# Shaping a nanobody against a Paenibacillus ester cyclase

A loop phenylalanine is the landmark of this site on an ester cyclase from an unclassified Paenibacillus. The site also includes helices rich in leucine and methionine, and a strand whose backbone is open to hydrogen bonding.

Target: MQKEPMIGPSGYLSIIHMMRSGFSDIQWTVKELVAEGDLIAAHFVMKGTQDGEFLGFPPTSKKIEVKAMNFYRISNGQIIEEYGQPDMLGLLQQIGAIPKA

Starting nanobody: QVQLVESGGGLVQAGGSLTLSCVASGRTDSIILVGWFRQAPGKEREFVAAIIWSAGSTNYADSVKGRFTISRDDAKNTVYLQMNSLKPEETAVYYCAAVPDGYRGGSGSFWAYWGQGTQVTVSS

In silico complex, binder last:
Amino acid sequence: MQKEPMIGPSGYLSIIHMMRSGFSDIQWTVKELVAEGDLIAAHFVMKGTQDGEFLGFPPTSKKIEVKAMNFYRISNGQIIEEYGQPDMLGLLQQIGAIPKA
Amino acid sequence: QVQLVESGGGLVQAGGSLTLSCVASGRTDSIILVGWFRQAPGKEREFVAAIIWSAGSTNYADSVKGRFTISRDDAKNTVYLQMNSLKPEETAVYYCAAVPDGYRGGSGSFWAYWGQGTQVTVSS
Repeated sequence: MQKEPMIGPSGYLSIIHMMRSGFSDIQWTVKELVAEGDLIAAHFVMKGTQDGEFLGFPPTSKKIEVKAMNFYRISNGQIIEEYGQPDMLGLLQQIGAIPKA
Repeated sequence: QVQLVESGGGLVQAGGSLTLSCVASGRTDSIILVGWFRQAPGKEREFVAAIIWSAGSTNYADSVKGRFTISRDDAKNTVYLQMNSLKPEETAVYYCAAVPDGYRGGSGSFWAYWGQGTQVTVSS
């Protein structure tokens, strides 16, 4: 147990695994990061190509560029709270699952 | 939070029809997408159909296209799966699931809410 890295809230990484299952080349780019006390707010962009099934939609080979806003609370050097707001409707439009307006 | 309850499963002859219902309760105003999945014994859970809440757009697995229809009655917070021309290989537990707007850490999936499942058995 001593050899294990200090594992924080590892459950927060499972959304990343889901994104990679649909977009194996996905990249996250932080655009803005603001910290105040124990809070972190992050604006980032996710880019990738849909080479796998995502949310039940078959691979389309279409590229996405999707914004997200995440809020994190830190305690004792660990993330204890995460709330994410990805532009899911924009993603669905970019892969062709819904018509653009 | 959101709770999902499926109903309408049962025994049906090959070539027959069933309608499954998924009633959503709780904070249903934030649902983006509702889908149906199925899991046959010894097999992985597989996608069947989905409906996008705000747009009404639908998507289907290739194996059910033309035979299954997903629809929604937003006044009742209910999603339906009409299954026609059923085949014995479609015997499975059927689950409804929902993708909410946003997520909290620890959920593990955008499909954050799942029903208990309803058994569909198609006999030859």

That landmark is target Phe57, initially contacted by binder Leu33 in CDR1 and Ile52 and Asn59 in CDR2, while CDR3 covers the strand and a hydrophobic patch. Numbering is sequential along each chain, not an antibody scheme.

All structures and binding changes here are computed predictions, unconfirmed by measurement. Each trial modifies the incumbent, the best design so far, and is compared with it.

## CDR2 and the target's C-terminal loop

Trial 1 is I52P+G106P. Binder Ile52 rests against target Phe57, Leu92, Ala97 and Ile98, while binder Gly106 grazes target Gly11 and Tyr12. Swapping in both prolines is predicted to give a stronger binder, which becomes the incumbent.

Pro52 keeps only target Ile98, but Pro106 reaches target Tyr83. Binder Ile32 also gains target Met88 and Leu92, and binder Ala55 gains target Pro99, while binder Tyr103 loses a hydrogen bond to target Asn70. Proline restricts the backbone, so stiffer loops may help, though neither substitution can be credited alone.

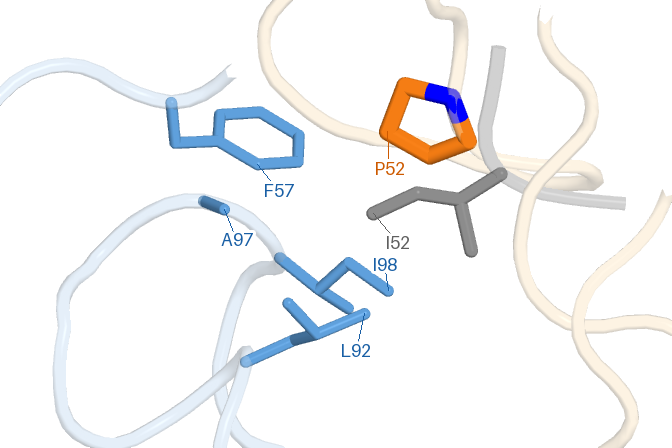
I52P, with the old side chain gray, the new one orange, and target Phe57, Leu92, Ala97 and Ile98 blue. These views use one predicted model apiece and draw its polar contacts as dashes; the text goes by what most predictions agree on, which may be fewer bonds.

Trial 2 is G56R+S109Q. Binder Gly56 skims target Ala97, Ile98 and Pro99, and binder Ser109 skims target Ile15 and Met18. Following these substitutions, the modelled complex shows severely impaired binding. Arg56 finds no lasting partner, Gln109 makes only glancing contact, and binder Ser57 trades its backbone-to-backbone bond with target Ala97 for another hydrogen bond there. The longer polar side chains apparently add bulk without useful contact.

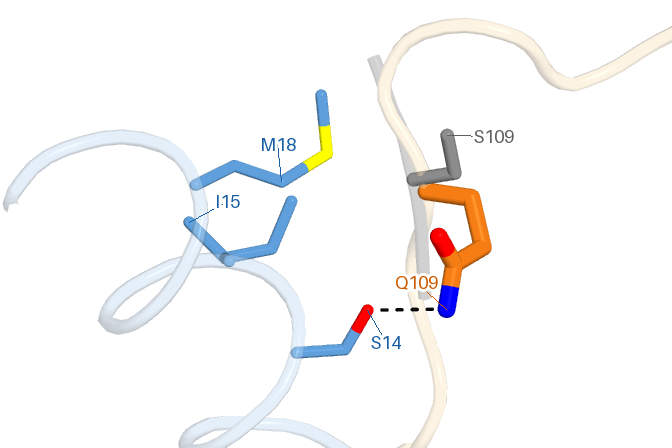
S109Q beside target Ser14, Ile15 and Met18.

## CDR3 along the strand, and the CDR2 tip

Trial 3 is A55F+Y103Q. In the incumbent, binder Ala55 lies against target Pro99, and binder Tyr103 only brushes target Tyr83, Gly84 and Gln85. The pair makes predicted binding much weaker. The variant cannot be placed reliably, so there are no contacts to distinguish crowding at position 55 from loss of the ring at 103.

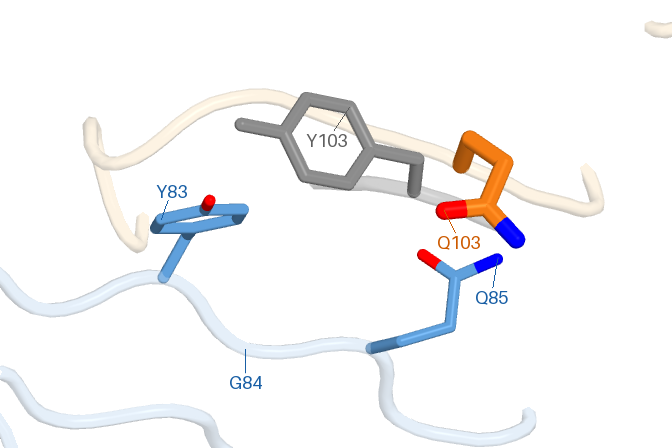
Y103Q beside target Tyr83, Gly84 and Gln85.

Trial 4 is V99F+R104Y. Binder Val99 lightly contacts target Leu55. Binder Arg104 meets target Ile15, forms a salt bridge with Glu82 and pairs backbones with Gly84. If we introduce both aromatics, we can expect far looser binding. No dependable pose emerges. Tyrosine cannot keep the salt bridge, but the larger residue at 99 could equally disturb the base of CDR3.

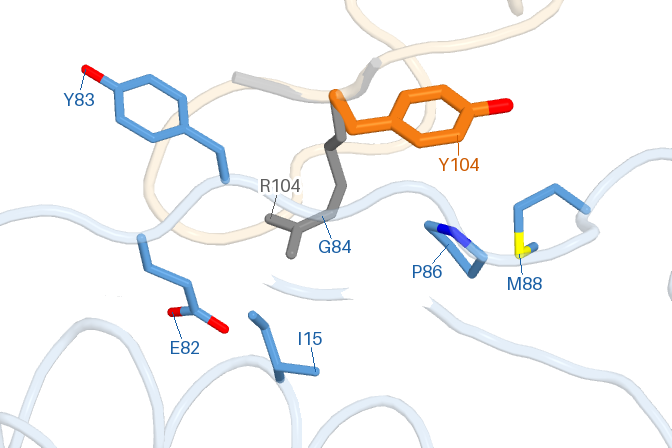
R104Y with target Ile15, Glu82, Tyr83 and Gly84.

Trial 5 is A55Y+S107F. Binder Ala55 contacts target Pro99, whereas binder Ser107 has no consistent partner. With these substitutions, the computed complex seems much more loosely bound, and its geometry is uncertain. Both aromatics tried at 55 accompany large losses, which hints at limited room, although neither is tested alone.

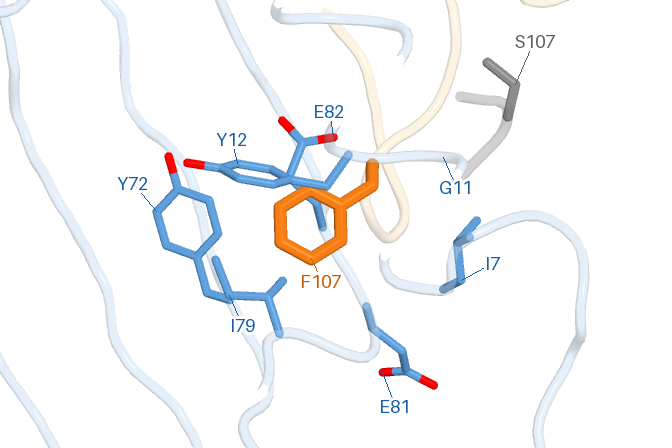
S107F overlaid on the incumbent's pose, near target Tyr12, Tyr72, Glu81 and Glu82.

Trial 6 is A55G+P106G, removing the binder side chains that meet target Pro99 and Tyr83. Swapping in the glycines is predicted to leave an about equally good binder, so the incumbent stays.

Gly55 retains faint contact, Gly106 pairs its backbone with target Met6, and binder Ser57 settles against target Ala97. These gains may offset the lost packing. Pro106 appears dispensable, at least alongside Gly55.

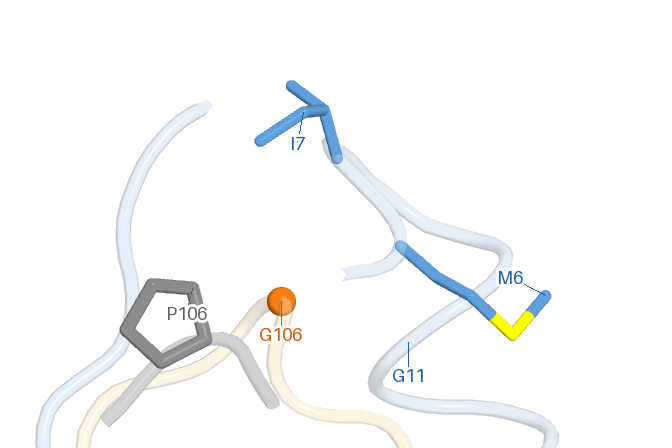
P106G near target Met6, Ile7 and Gly11, with the old binder overlaid on the new pose.

## The Phe57 loop

Trial 7 is N59S. Binder Asn59 leans on target Gly56 and Phe57. Following this substitution, the modelled complex shows improved binding, and Ser59 joins the incumbent.

Serine keeps the Phe57 contact and hydrogen-bonds to the backbone of target Gly56. Asparagine makes such a bond in the starting design but not in the double-proline design, so the shorter side chain probably suits the spacing better here.

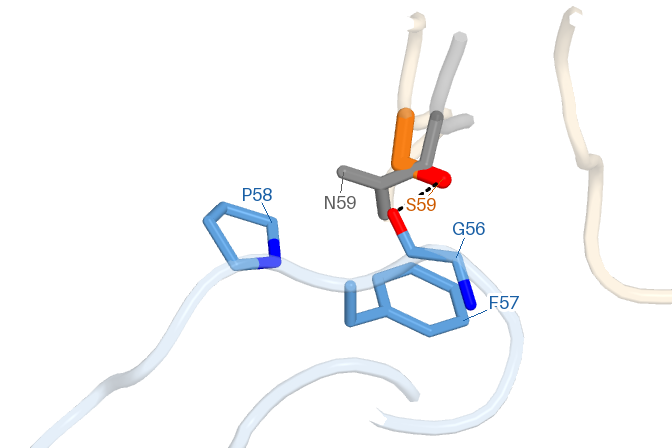
N59S beside target Gly56, Phe57 and Pro58.

## The helical surface and its borders

Trial 8 is S109L. Binder Ser109 sits at the fringe of target Ile15 and Met18. Leucine makes predicted binding much weaker. It merely grazes Ile15, so being near hydrophobic residues buys it no real packing. The contacts do not explain so large a loss, but the loop's shape may depend on a small or polar residue.

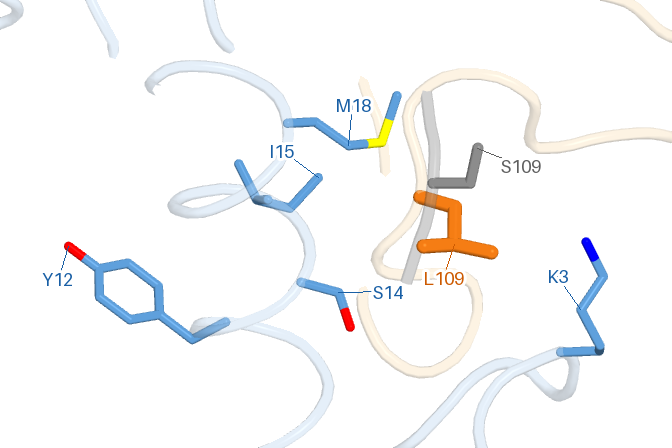
S109L near target Ser14, Ile15 and Met18.

Trial 9 is L33A+S107F. Binder Leu33 presses against target Leu55 and Phe57, and binder Ser107 now just reaches target Ile15. If we introduce this pair, the prediction is far looser binding, without a trustworthy pose. Alanine would probably leave a gap against the target loop. However, S107F also features in the loss in trial 5, so either substitution could be responsible.

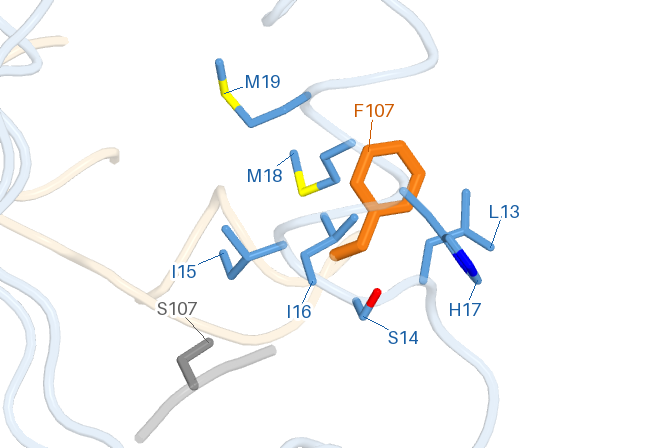
S107F overlaid on the incumbent's pose, near target Ser14, Ile15 and Met18.

Trial 10 is I32M+F110N. Binder Ile32 contacts target Met88, Leu89 and Leu92, while binder Phe110 nestles among target Ile15, Met18, Met19, Phe54, Leu55 and Met88. With both substitutions, the modelled complex seems far more loosely bound and has no clear arrangement. A small polar amide is a poor match for that greasy pocket, making F110N the likelier cause, though it is not isolated.

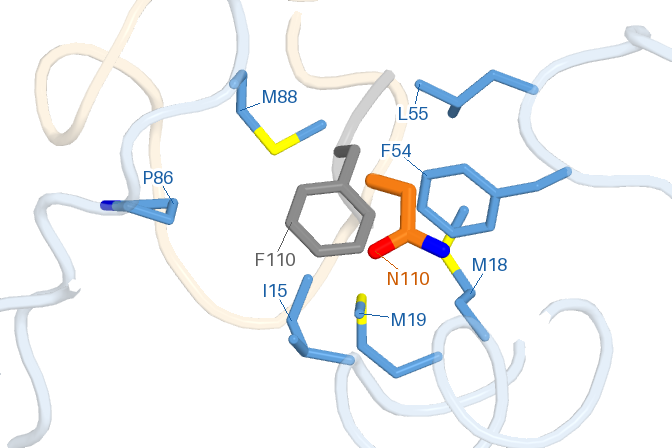
F110N overlaid on the incumbent's pose, among target Ile15, Met18, Met19, Phe54, Leu55 and Met88.

Trial 11 is R104H. In this incumbent's model, binder Arg104 rests on target Ile15 without the earlier salt bridge. Swapping in histidine is expected to leave a comparable binder, and arginine is retained. His104 both packs against and hydrogen-bonds to target Tyr83, apparently an even trade. Histidine is mostly neutral, so a full positive charge seems unnecessary here.

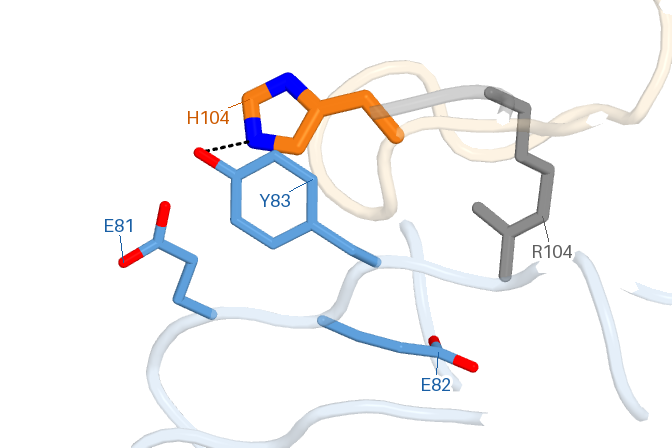
R104H near target Glu81, Glu82 and Tyr83, with the old binder overlaid on the new pose.

Trial 12 is G56Y+S109K. Binder Gly56 lightly touches target Ala97 through Pro99, as binder Ser109 does target Ile15 and Met18. Following these substitutions, the complex shows sharply impaired binding in the prediction, with no reliable contacts to inspect. Glutamine, leucine and lysine at 109 differ in chemistry but all exceed serine in size, suggesting a steric limit. Losing the flexible glycine may also cost something.

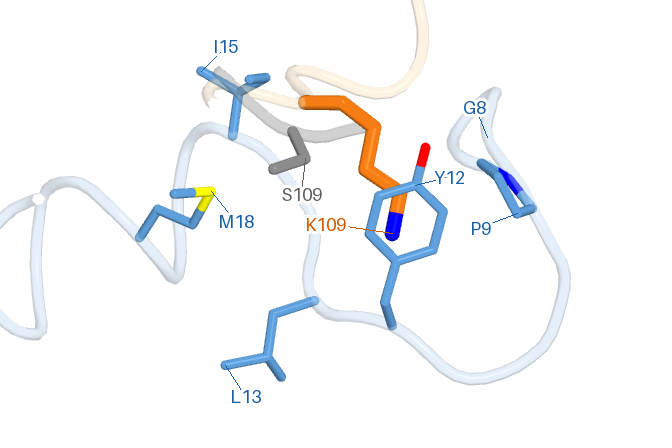
S109K overlaid on the incumbent's pose, near target Tyr12, Ile15 and Met18.

Trial 13 is P52T+G108N. Binder Pro52 sits on target Ile98, and binder Gly108 skirts target Ser14, Ile15 and Met18. Together the substitutions make computed binding much weaker.

Yet Thr52 contacts target Ala97 and Ile98, and Asn108 contacts target Gly11 and Ser14, so more contact does not guarantee a better prediction. As in trial 2, binder Ser57 exchanges its backbone pairing with target Ala97 for another hydrogen bond. Loop strain or a hydroxyl on a hydrophobic surface might contribute, but the contacts leave the cause open.

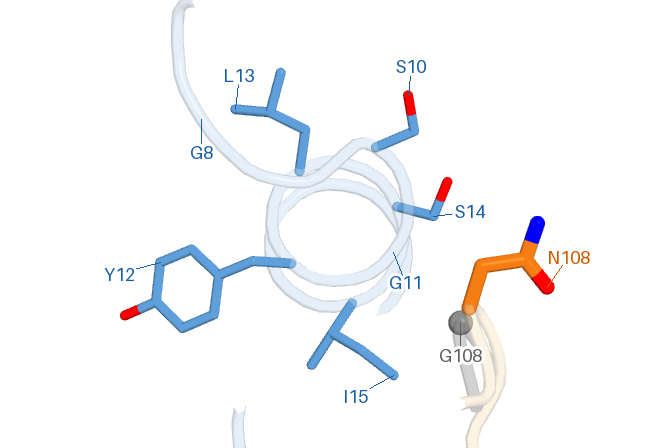
G108N near target Gly11, Ser14 and Ile15.

Trial 14 is I32L+F110V. Binder Ile32 lies along target Met88, Leu89 and Leu92, and binder Phe110 fills the pocket lined by target Met18, Phe54 and their neighbours. If we introduce this pair, we can expect much looser binding. No credible pose results, although both replacements are hydrophobic. Taken with trial 10, this suggests that size and shape matter at one or both positions.

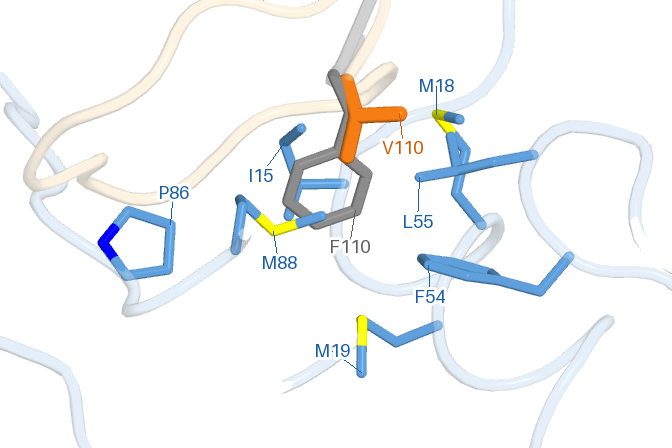
F110V overlaid on the incumbent's pose, among target Ile15, Met18, Met19, Phe54, Leu55 and Met88.

## Around target Tyr83

Trial 15 is V99T+Y103R. Binder Val99 grazes target Leu55, and binder Tyr103 now lies against target Tyr83. With these substitutions, the predicted complex seems far more loosely bound, and its contacts are unresolved. Both replacements of Tyr103 accompany large losses, consistent with a useful aromatic ring, though each comes with a second substitution.

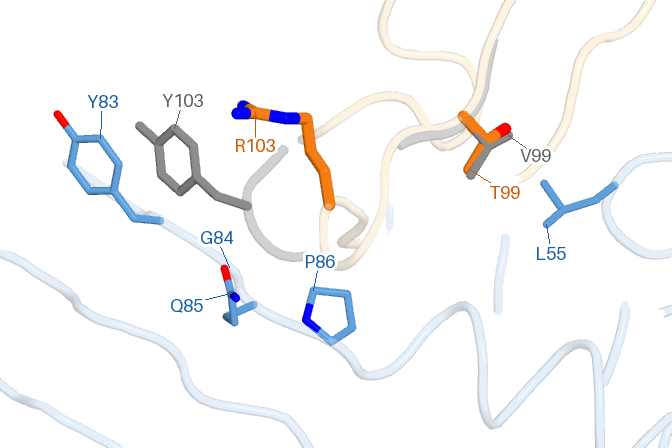
V99T+Y103R overlaid on the incumbent's pose, with target Leu55 and Tyr83 through Pro86.

Trial 16 is G102R. Binder Gly102 has slight contact with target Gly84, Gln85 and Pro86. Swapping in arginine is predicted to leave binding about as good, and the incumbent stands. Arg102 only brushes Gly84 and Gln85, suggesting that there is room for a large side chain but little for this one to engage.

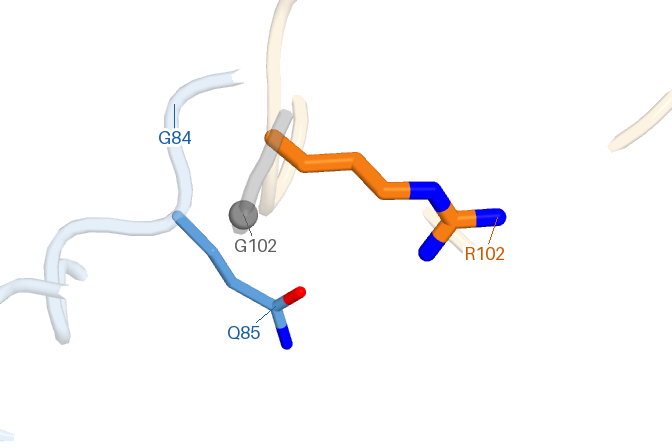
G102R near target Gly84 and Gln85, with the old binder overlaid on the new pose.

Trial 17 is P52I+G102Y. Binder Pro52 contacts target Ile98, and binder Gly102 skims target Gly84 through Pro86. Following these substitutions, the modelled complex shows improved binding, and both are kept.

The pose shifts. The restored Ile52 again spans target Phe57, Leu92, Ala97 and Ile98, Tyr102 meets target Tyr83, and binder Tyr103 gains target Ile15. Binder Ile32 loses target Met88, and binder Ala55 moves from target Pro99 to Ile98. Binder Ser57 makes the same bond exchange as in trials 2 and 13, so that exchange alone is unlikely to explain those losses. Broader hydrophobic packing and the new aromatic contact plausibly help, but their shares cannot be separated.

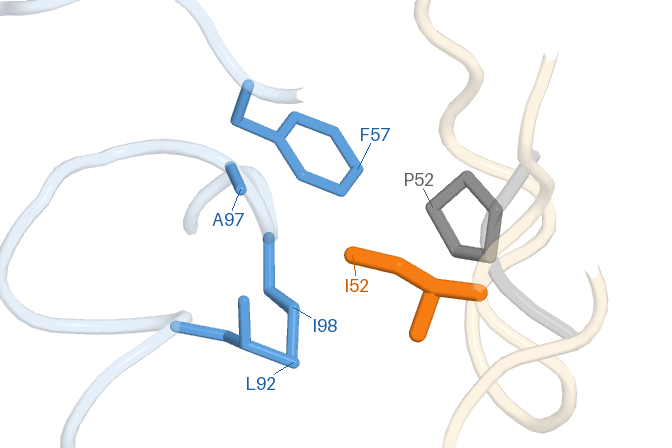
P52I with target Phe57, Leu92, Ala97 and Ile98.

## The whole interface

The best design comes from trial 17 and carries N59S+G102Y+G106P, with position 52 back to isoleucine. It is predicted to bind far better than the start, with a confidently modelled interface.

Final nanobody: QVQLVESGGGLVQAGGSLTLSCVASGRTDSIILVGWFRQAPGKEREFVAAIIWSAGSTSYADSVKGRFTISRDDAKNTVYLQMNSLKPEETAVYYCAAVPDYYRGPSGSFWAYWGQGTQVTVSS

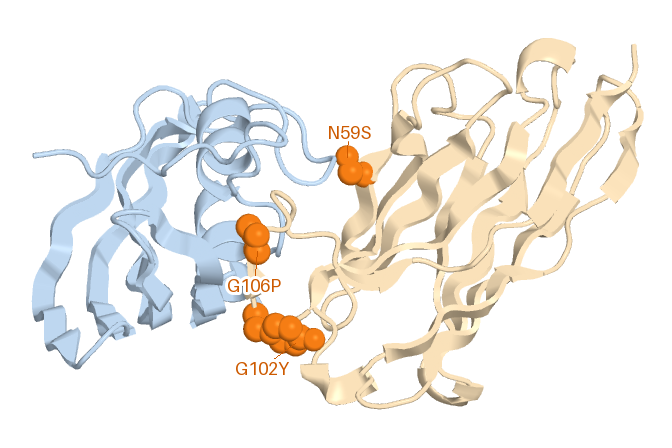
The final complex, with the target pale blue, the binder pale orange, and side chains that differ from the start as orange spheres.

The predictions favor a closely fitted hydrophobic centre. Binder Phe110 fills the methionine-rich pocket, Leu33 covers target Leu55 and Phe57, and binder Ile32 meets target Leu89. Binder position 52 works with either nonpolar residue tried, with isoleucine covering more surface than proline.

Around that centre, they favor hydrogen bonds to the target's backbone: binder Ser59 to target Gly56, Ser57 to target Ala97, and the backbones of binder Tyr103 and Gly105 to target Gly84 and Glu82. Tyrosines at binder positions 102 and 103 suit the strand, while 104 accepts arginine or histidine.

They disfavor shrinking binder Leu33 or Phe110, removing the ring at 103, placing aromatics at 55 or 107, and enlarging binder Gly56, Gly108 or Ser109. Only the Ser109 warning rests on a single substitution, and the others are inferred from pairs. Overall, the predictions favor large hydrophobic side chains where the target can pack around them, and small residues at these lightly touching loop positions.